Designing an antibody Fv against a Megasphaera SWIM zinc finger family protein

Target sequence, possibly one domain of the protein: MDLGNWRDFFSSKIYKRGERYYEEGDVSDLKCTEKQITADVYGSDIYEVTIDLDDGQVEGMDCTCPYAEQGEYCKHMVAVLLAAEDEELDEAADAGQKKASWQDILQRLSGKRKINRWI

Starting Fv: VH: QVQLVQSGAEVKKPGASVKVSCKAFGYTFTEYLIHWVRQAPGQGLEWVGWINPENGNTNYAQKFQGRVTMTRDTSISTAYMELSRLRSDDTAVYYCARSPINVNLLIIWGQGTMVTVSS VL: DIQMTQSPSSVSASVGDRVTIACRASESINSKLNWYQQRPGKAPQLLIYAASKLQSGVPSRFSGSGSGTDFTLTINSLQPEDFATYYCQQGYSEPVTFGGGTKLEIK

Folding the sequences together gives this model.
């Protein structure tokens, strides 16, 4: 899994549920570094999501929710990945010069967003 | 837009009852608790209780046991708080607020409903 | 029931100042301490949850610290919109309880 294909690892049902959490503003305390994405998601509890990165590759994803503790990819991971994508896109637009990580994300995502006339 | 919208101000006499409504917008009403918190003029915040909209379960502060009833109508995404046998020290702004089910964290608040109890 | 004690009850400060507000729980609440801001005539708004985590959209000049029984809200470089009343709230047990509030006024 990498930041360009992470959507393929989630069922459409899990993706849709995670998208709802993101759209409802339930992702909080988002922190993005070259090595890690962390955030909280307001569900039935406060769930902590951690996504470990190495050079744009996802080395692991964890969430404190019961579903993820069973080894499954959860809706809260989707919500955090969506929030991180929007943070990286906003930061790149503000900076103008931050090519390596956000250009990889945009290249992997650009077909979907351009088709929806987002740009 | 996630939002809680409450009913308008009420003026009551001692011994009457009041029923305040709280309508939820922009999220799945049954996935979170609704708490009720009141604030007397110039005073701090006082917890009244919560309702779980999915099952109708409630927990009331002991001070309000026997006088407060919390209900909901899931078909219109609305929570209600009814306070009976009103007395002058029940004069307050009554807020509803959304919380995760398993943590007491008041993330989104309604605008408040002023309830005035006077002879 | 867990009693929450805030201090000071009021503080006067100038724009650009650093202000700290203390909150003490009568027994350990681990890190289940939340902070709210209430502007005059408005509902409270969540600032900080779990002692130190910022709610989405809260400016980084707000920070929280502490665990157990002693907690602090810090506001760095006060802005005009920060003059409000601040409440701590424990989320550890029911009944939910709040501190008495700290009114932050312009000097």
């Amino acid at each position: 899994m990498d930041l360009g294909n992470w959507r393929d690892f989630f069922s459409s049902k899990i993706y849709k549920r995670g998208e709802r959490y993101y759209e409802e503003g339930d992702v909080s305390d988002l922190k993005c570094t070259e090595k890690q994405i962390t955030a909280d998601v307001y569900g039935s509890d406060i769930y902590e999501v951690t996504i470990d990165l190495d050079d744009g590759q996802v080395e692991g994803m964890d969430c404190t929710c019961p579903y993820a503790e069973q080894g499954e990819y959860c809706k809260h991971m989707v919500a955090v990945l969506l929030a991180a994508e929007d943070e990286e896109l906003d930061e790149a637009a503000d900076a103008g010069q931050k090519k390596a990580s956000w250009q990889d994300i945009l290249q992997r995502l650009s077909g979907k967003r351009k088709i929806n006339r987002w740009i | 837009q996630v939002q809680l919208v409450q009913s308008g101000a009420e003026v009551k006499k001692p011994g009457a009852s009041v029923k305040v409504s709280c309508k939820a917008f922009g999220y799945t009403f049954t996935e979170y608790l609704i708490h009720w918190v009141r604030q007397a003029p110039g005073q701090g915040l006082e917890w009244v209780g919560w309702i779980n909209p999915e099952n109708g379960n409630t927990n009331y502060a002991q001070k309000f046991q026997g006088r407060v009833t919390m209900t909901r109508d899931t078909s219109i995404s609305t929570a209600y708080m009814e306070l009976s046998r009103l007395r002058s020290d029940d004069t307050a702004v009554y807020y509803c607020a959304r919380s995760p089910i398993n943590v007491n964290l008041l993330i989104i608040w309604g605008q408040g409903t002023m309830v005035t109890v006077s002879s | 029931d867990i009693q929450m004690t805030q201090s000071p009850s009021s503080v006067s400060a100038s724009v650009g100042d650093r202000v700290t507000i203390a909150c003490r729980a009568s027994e350990s609440i681990n890190s289940k301490l939340n902070w709210y801001q209430q502007r005059p005539g408005k509902a409270p708004q969540l600032l900080i949850y779990a002692a130190s985590k910022l709610q989405s959209g809260v400016p980084s000049r707000f920070s929280g610290s502490g665990s157990g029984t002693d907690f602090t809200l810090t506001i760095n470089s006060l802005q005009p919109e920060d003059f409000a009343t601040y409440y701590c709230q424990q989320g550890y047990s029911e009944p939910v309880t709040f501190g008495g509030g700290t009114k932050l006024e312009i000097k």

The target site spans helix residues Arg20, Tyr21, Glu23 and Glu24, loop residues Asp26 to Ser28 and Asp29, and strand residues Asp40, Tyr42, Asp45 and Ile46, with a turn at Gly43 and Ser44. Binder residues are labelled VH or VL and numbered sequentially along each chain; unlabelled residues are the target's. Every structure and binding outcome here is computed, not measured. Each candidate modifies the current lead, initially the starting Fv.

1. Q: VH Tyr32 hydrogen-bonds to Asp26 and the Tyr42 backbone, VH Leu105 touches Tyr42 and Ile46, and VL Ser56 makes a backbone hydrogen bond to Ser28. Do VH Tyr32Phe, VH Leu105Asp and VL Ser56Glu compromise binding? A: Yes, severely, the prediction says. No reliable pose emerges. Adding two carboxylates near an acidic surface, one replacing a hydrophobic contact, is a plausible cause.

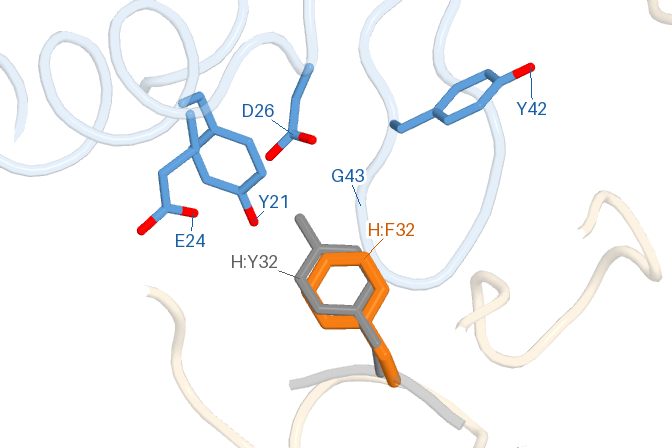
VH Tyr32Phe near Asp26 and Tyr42, with the old side chain gray, the new one orange and target residues blue. Here and below, any dashes link polar atoms that lie close in one sampled model; the text follows the consensus of the predictions, so the two can differ.

2. Q: VH Asn102 hydrogen-bonds to Ser44 and touches Asp45, VH Ile107 rests on Tyr42, and VL Lys53 forms salt bridges with Asp40 and Glu48. What happens to binding with VH Asn102Asp, VH Ile107Gly and VL Lys53His? A: Predicted binding falls steeply. The Fv cannot be placed with confidence, perhaps because glycine removes packing against Tyr42 while aspartate repels Asp45.

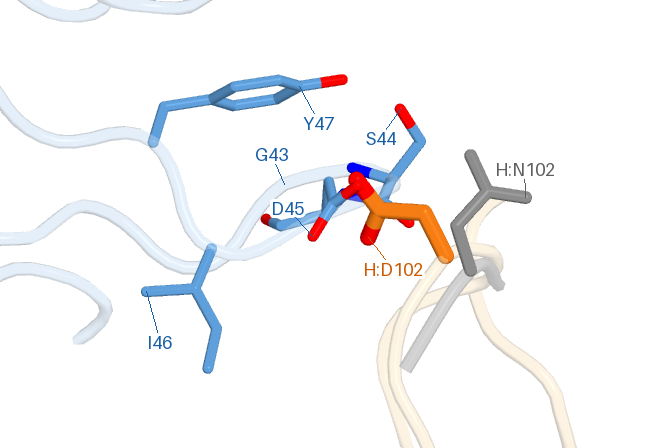
VH Asn102Asp, overlaid on the earlier pose, near Ser44 and Asp45.

3. Q: VH Tyr32 hydrogen-bonds to Asp26 and Tyr42, and the VL Ser56 backbone to Ser28. Would you expect VH Tyr32Ser and VL Ser56Tyr to help engagement? A: No, predicted engagement seems unaffected, and the lead stays. VL Tyr56 keeps the backbone bond, VH Ser32 makes no lasting contact, and VH Leu105 leaves Ile46. A new bond from the VH Thr28 backbone to Glu24 may offset the losses.

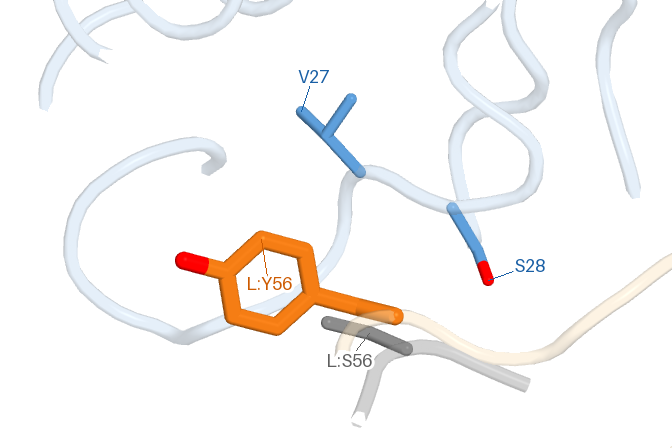
VL Ser56Tyr beside Val27 and Ser28.

4. Q: VH Tyr27 lies against Glu24, while VH Tyr32 bonds to Asp26 and Tyr42. Do VH Tyr27Gln and VH Tyr32Phe compromise binding? A: No, they are a predicted improvement, and both carry forward. VH Gln27 hydrogen-bonds to Arg20 and, through its backbone, Glu24. VH Phe32 nestles against Tyr21, Tyr42 and Gly43, suggesting that this aromatic patch suits a ring without a hydroxyl. VH Gln1 and VH Val2 gain backbone bonds to the helix, though some packing elsewhere is lost. Either swap could be responsible.

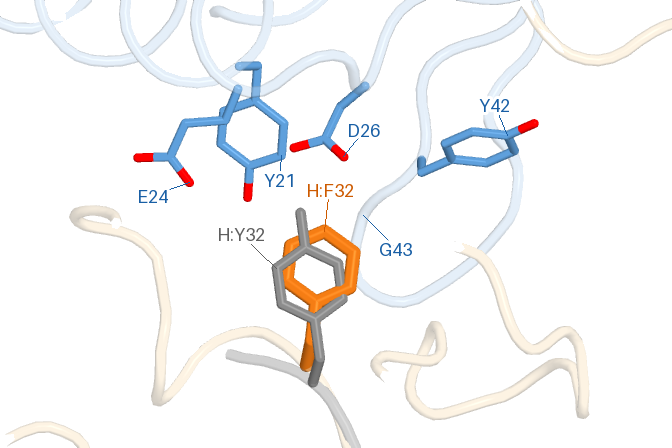
VH Tyr32Phe among Tyr21, Asp26, Tyr42 and Gly43.

5. Q: VH Ile101 touches Ser44 and pairs with its backbone, and the VL Leu54 backbone bonds to Ser28. What happens with VH Ile101Tyr and VL Leu54Asn? A: Binding is expected to go down. VH Tyr101 retains the Ser44 contacts, but VL Asn54 only grazes Ser28 and Asp29, so a looser hold on that loop may be the cost.

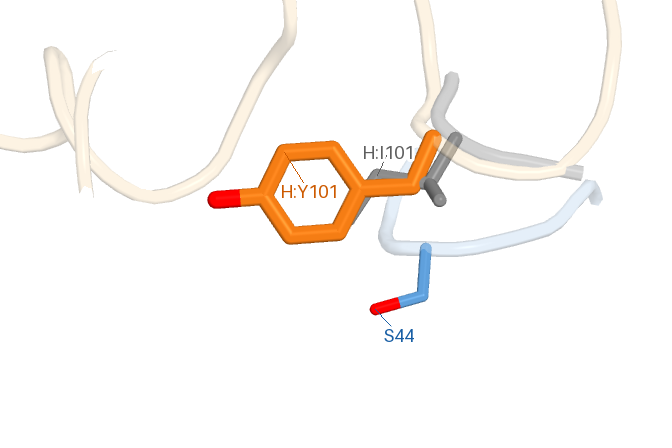
VH Ile101Tyr beside Ser44.

6. Q: VH Ile108 has no stable target contact, VL Gln55 hydrogen-bonds to Ser28 and Tyr42, and the VL Ser56 backbone bonds to Ser28. Would you expect VH Ile108Trp, VL Gln55Tyr and VL Ser56Trp to help? A: No, they are predicted to hinder engagement greatly. VL Tyr55 touches Tyr42 without either hydrogen bond, VL Trp56 keeps its backbone bond, and VH Trp108 brushes Glu24 and Asp26. VH Arg98 loses a salt bridge to Glu24, and the VH N-terminal backbone bonds disappear. The added bulk may displace these polar contacts.

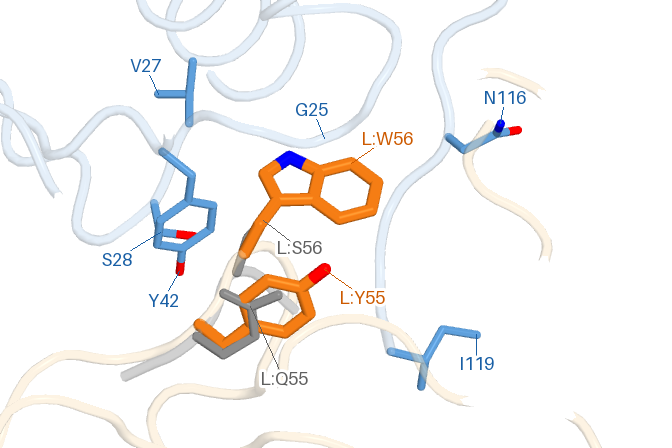
VL Gln55Tyr and VL Ser56Trp near Val27, Ser28 and Tyr42.

7. Q: Framework residue VL Tyr49 covers Ser28, Asp40, Tyr42 and Ile46 and hydrogen-bonds to Asp40; the VL Ser56 backbone bonds to Ser28. Do VL Tyr49Gly and VL Ser56Glu compromise binding? A: Yes, modelled binding suffers badly. No dependable pose results. Removing the ring probably leaves a central gap, and glutamate may add repulsion.

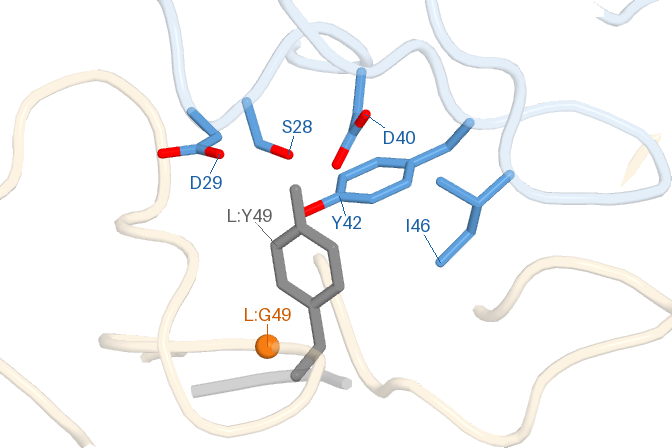
VL Tyr49Gly facing Ser28, Asp40, Tyr42 and Ile46.

8. Q: VH Asn102 pairs backbones with Ser44, while VL Lys53 touches Asp29 and bridges to Asp40 and Glu48. What happens with VH Asn102His and VL Lys53Leu? A: Predicted binding goes down. VH His102 keeps the backbone bond and leans on Ser44, but VL Leu53 scarcely reaches Asp29 and Asp40. This acidic cluster likely prefers a polar partner to a hydrocarbon.

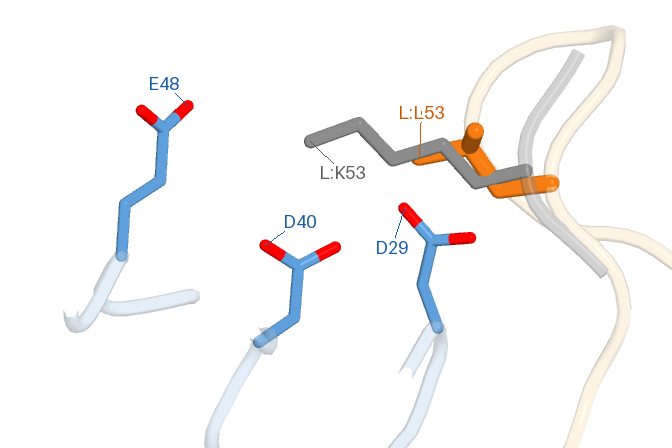
VL Lys53Leu near Asp29, Asp40 and Glu48.

9. Q: VH Phe32 sits against Tyr21, Tyr42 and Gly43, and VH Asn102 pairs with Ser44. Would you expect VH Phe32Tyr and VH Asn102Arg to help? A: No, they are expected to hinder engagement. VH Tyr32 regains its bonds to Asp26 and Tyr42 but leaves Tyr21, while VH Arg102 adds a Ser44 hydrogen bond and touches Asp45. These contacts do not readily explain the decline.

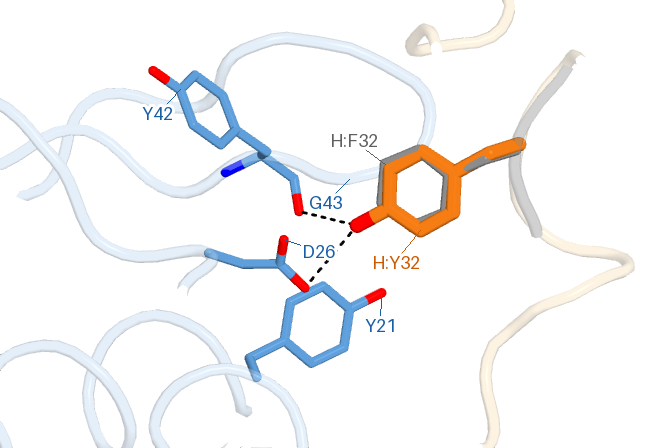
VH Phe32Tyr near Tyr21, Asp26 and Tyr42, with the old binder overlaid on the new pose.

10. Q: VH Gly26 grazes Glu24, VH Thr28 hydrogen-bonds to it, and VL Lys53 bridges to Asp40 and Glu48. Do VH Gly26Tyr, VH Thr28Ser and VL Lys53His compromise binding? A: No, predicted binding improves, and all three join the current lead. VH Tyr26 packs against Glu24, VH Ser28 keeps the hydrogen bond, and VL His53 hydrogen-bonds to Asp29 and Asp40. VH Glu31 gains a salt bridge with Arg20 and VL Leu54 pairs backbones with Asp29, although the VH N-terminal backbone bonds go. Better fit at both helix and loop may contribute.

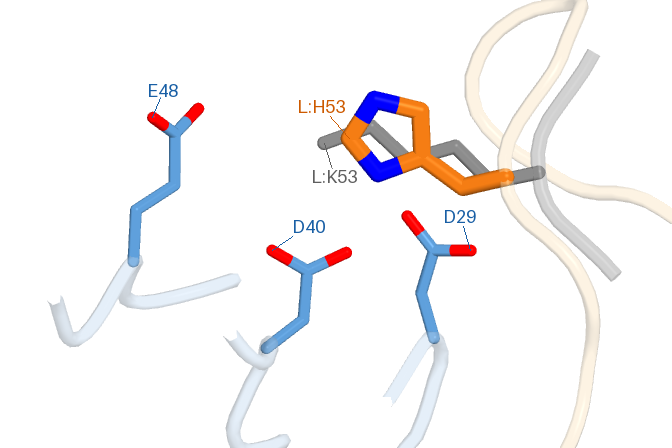
VL Lys53His near Asp29, Asp40 and Glu48.

11. Q: The backbones of VH Gln27 and VH Asn102 bond to Glu24 and Ser44 respectively, and VL Gln55 bonds to Ser28 and Tyr42. What happens with VH Gln27Tyr, VH Asn102Ser and VL Gln55Arg? A: Computed binding drops sharply. Without a trustworthy pose the cause is uncertain, but arginine may be too long for glutamine's place beside Tyr42.

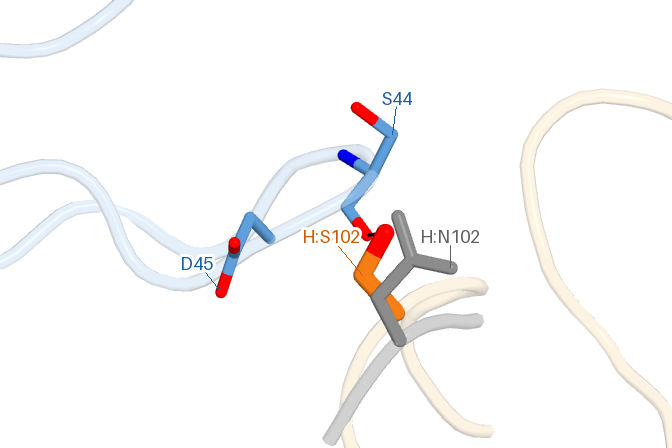
VH Asn102Ser beside Ser44 and Asp45.

12. Q: The VH Gln27 backbone bonds to Glu24, VH Phe32 touches Tyr42 and Gly43, and VL Tyr49 hydrogen-bonds to Ser28 and Asp40. Would you expect VH Gln27Lys, VH Phe32Lys and VL Tyr49Trp to help? A: No, predicted engagement is much poorer. VH Lys27 keeps the backbone bond and VH Lys32 bridges to Asp26, but VL Trp49 trades tyrosine's hydrogen bonds for one to Tyr42. VH Glu31 loses its Arg20 bridge, and VL His53 leaves Asp29. Complementary charge apparently cannot make up for disturbed fit.

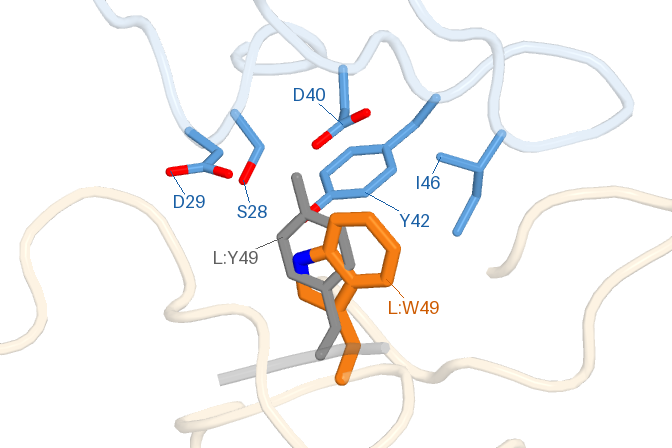
VL Tyr49Trp facing Ser28, Asp40, Tyr42 and Ile46.

13. Q: VH Tyr26 touches Glu24, VH Ile107 touches Tyr42, and the VL Leu54 backbone bonds to Ser28 and Asp29. Do VH Tyr26Leu, VH Ile107Trp and VL Leu54Lys compromise binding? A: Yes, it is predicted to weaken. All three replacements keep those interactions, and VH Gln27 gains contact with Arg20, so the contacts leave the loss unexplained.

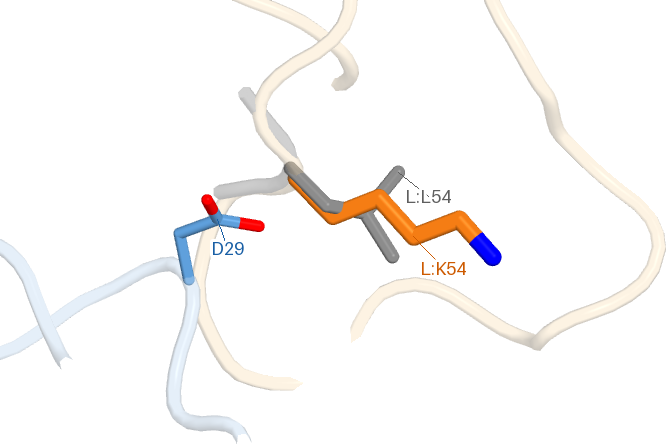
VL Leu54Lys beside Asp29.

14. Q: VH Val103 lies against Asp45 and Ile46, and VL Gln55 bonds to Ser28 and Tyr42. What happens with VH Val103Asn and VL Gln55Tyr? A: Binding is predicted to fall a long way. VH Asn103 hydrogen-bonds to Asp45 and still touches Ile46, but VL Tyr55 merely rests on Tyr42. VH Tyr26 and VH Arg98 lose Glu24. The resemblance to candidate 6 casts suspicion on VL Tyr55 without isolating it.

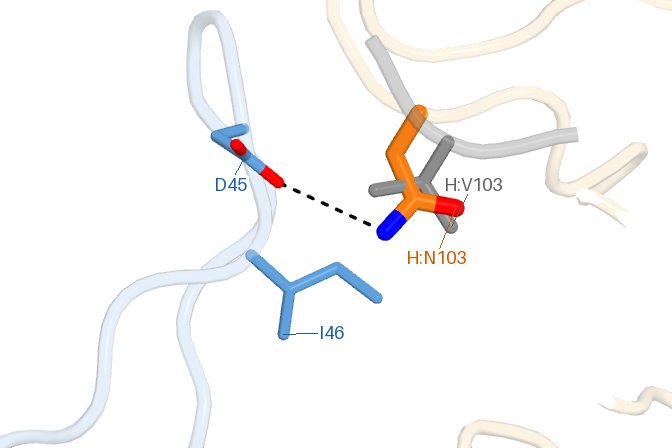
VH Val103Asn beside Asp45 and Ile46.

15. Q: VH Arg98 forms salt bridges with Glu24 and Asp26, and VL Tyr49 spans Ser28, Asp40, Tyr42 and Ile46. Would you expect VH Arg98His and VL Tyr49His to help? A: No, modelled engagement is far weaker. VH His98 hardly reaches Asp26. VL His49 keeps its other partners but loses Ser28, as do VL positions 54 to 56. Histidine is probably too short for either role, and is mostly uncharged.

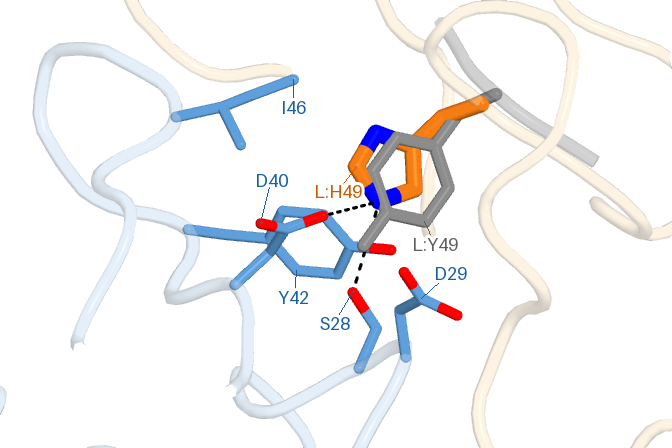
VL Tyr49His facing Ser28, Asp40, Tyr42 and Ile46.

16. Q: VL Lys32 in CDR-L1 has no lasting target contact, and the VL Leu54 backbone bonds to Ser28 and Asp29. Do VL Lys32Glu and VL Leu54Tyr compromise binding? A: No, predicted binding improves, and this candidate becomes the current lead. VL Glu32 makes no lasting contact either, and VL Tyr54 keeps the Asp29 backbone bonds, while VL positions 54 to 56 lose their bonds to Ser28. The contacts do not account for the gain.

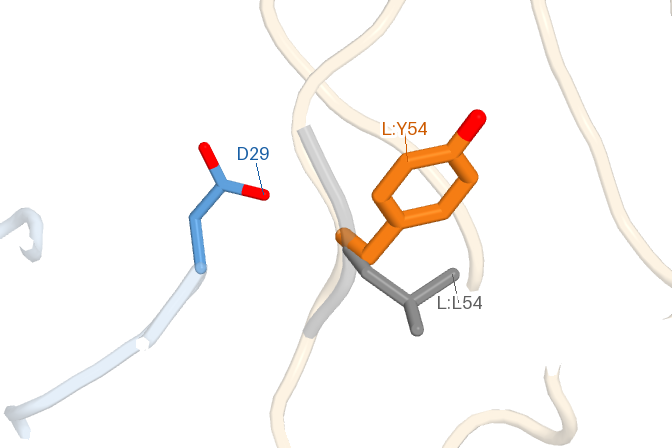
VL Leu54Tyr beside Asp29.

17. Q: VH Arg98 bridges to Glu24 and Asp26, and VL Gln55 touches and hydrogen-bonds to Tyr42. What happens with VH Arg98His and VL Gln55Val? A: Binding is expected to go down greatly. No convincing pose is found, plausibly because histidine cannot replace the salt bridges and valine's side chain cannot hydrogen-bond.

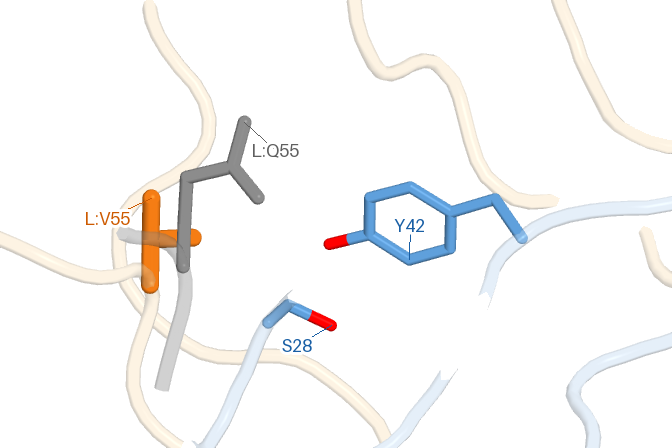
VL Gln55Val, overlaid on the earlier pose, near Ser28 and Tyr42.

Candidate 16 is the best overall, with predicted binding far better than the start. It carries VH Gly26Tyr, VH Tyr27Gln, VH Thr28Ser, VH Tyr32Phe, VL Lys32Glu, VL Lys53His and VL Leu54Tyr, and its interface is modelled with confidence.

Final Fv: VH: QVQLVQSGAEVKKPGASVKVSCKAFYQSFTEFLIHWVRQAPGQGLEWVGWINPENGNTNYAQKFQGRVTMTRDTSISTAYMELSRLRSDDTAVYYCARSPINVNLLIIWGQGTMVTVSS VL: DIQMTQSPSSVSASVGDRVTIACRASESINSELNWYQQRPGKAPQLLIYAASHYQSGVPSRFSGSGSGTDFTLTINSLQPEDFATYYCQQGYSEPVTFGGGTKLEIK

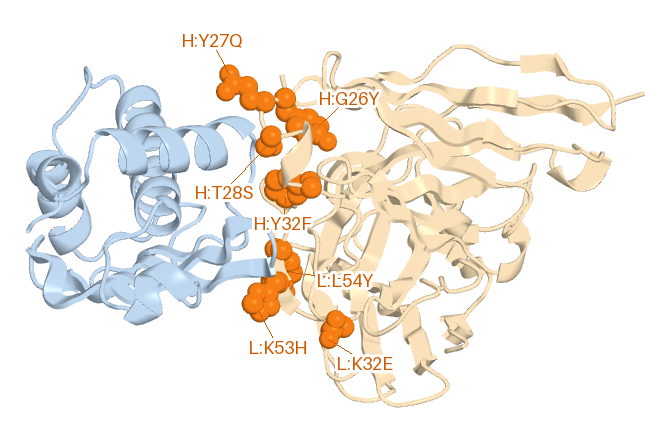
The whole final complex, with the target pale blue, the binder pale orange and side chains that differ from the start as orange spheres.

The predictions favor a binder that surrounds Tyr42 and Ile46 with nonpolar packing and meets the nearby acids with well-placed polar groups. The clearest preferences are VH Arg98 for salt bridges to Glu24 and Asp26, VL Tyr49 for aromatic packing and hydrogen bonds, and VL Gln55 for an amide beside Tyr42. Every candidate altering one of these fares far worse, though always alongside other swaps.

Around that core, the favored design places hydrophobic VH Phe32, VH Leu105 and VH Ile107 on Tyr42, and VH Val103 on Ile46. CDR-H1 meets Glu24 with aromatic VH Tyr26, the VH Gln27 backbone and small, polar VH Ser28, while VH Glu31 pairs with Arg20. VL His53 supplies hydrogen bonds to Asp29 and Asp40, and backbone pairing ties CDR-H3 to Ser44 and CDR-L2 to Asp29.

The predictions argue against glycine at packing positions, leucine at VL 53, bulky replacements at VL 55, and new acids at VH 102, VH 105 or VL 56. Extra positive charge alone is no assurance of better predicted binding, even against so acidic a site.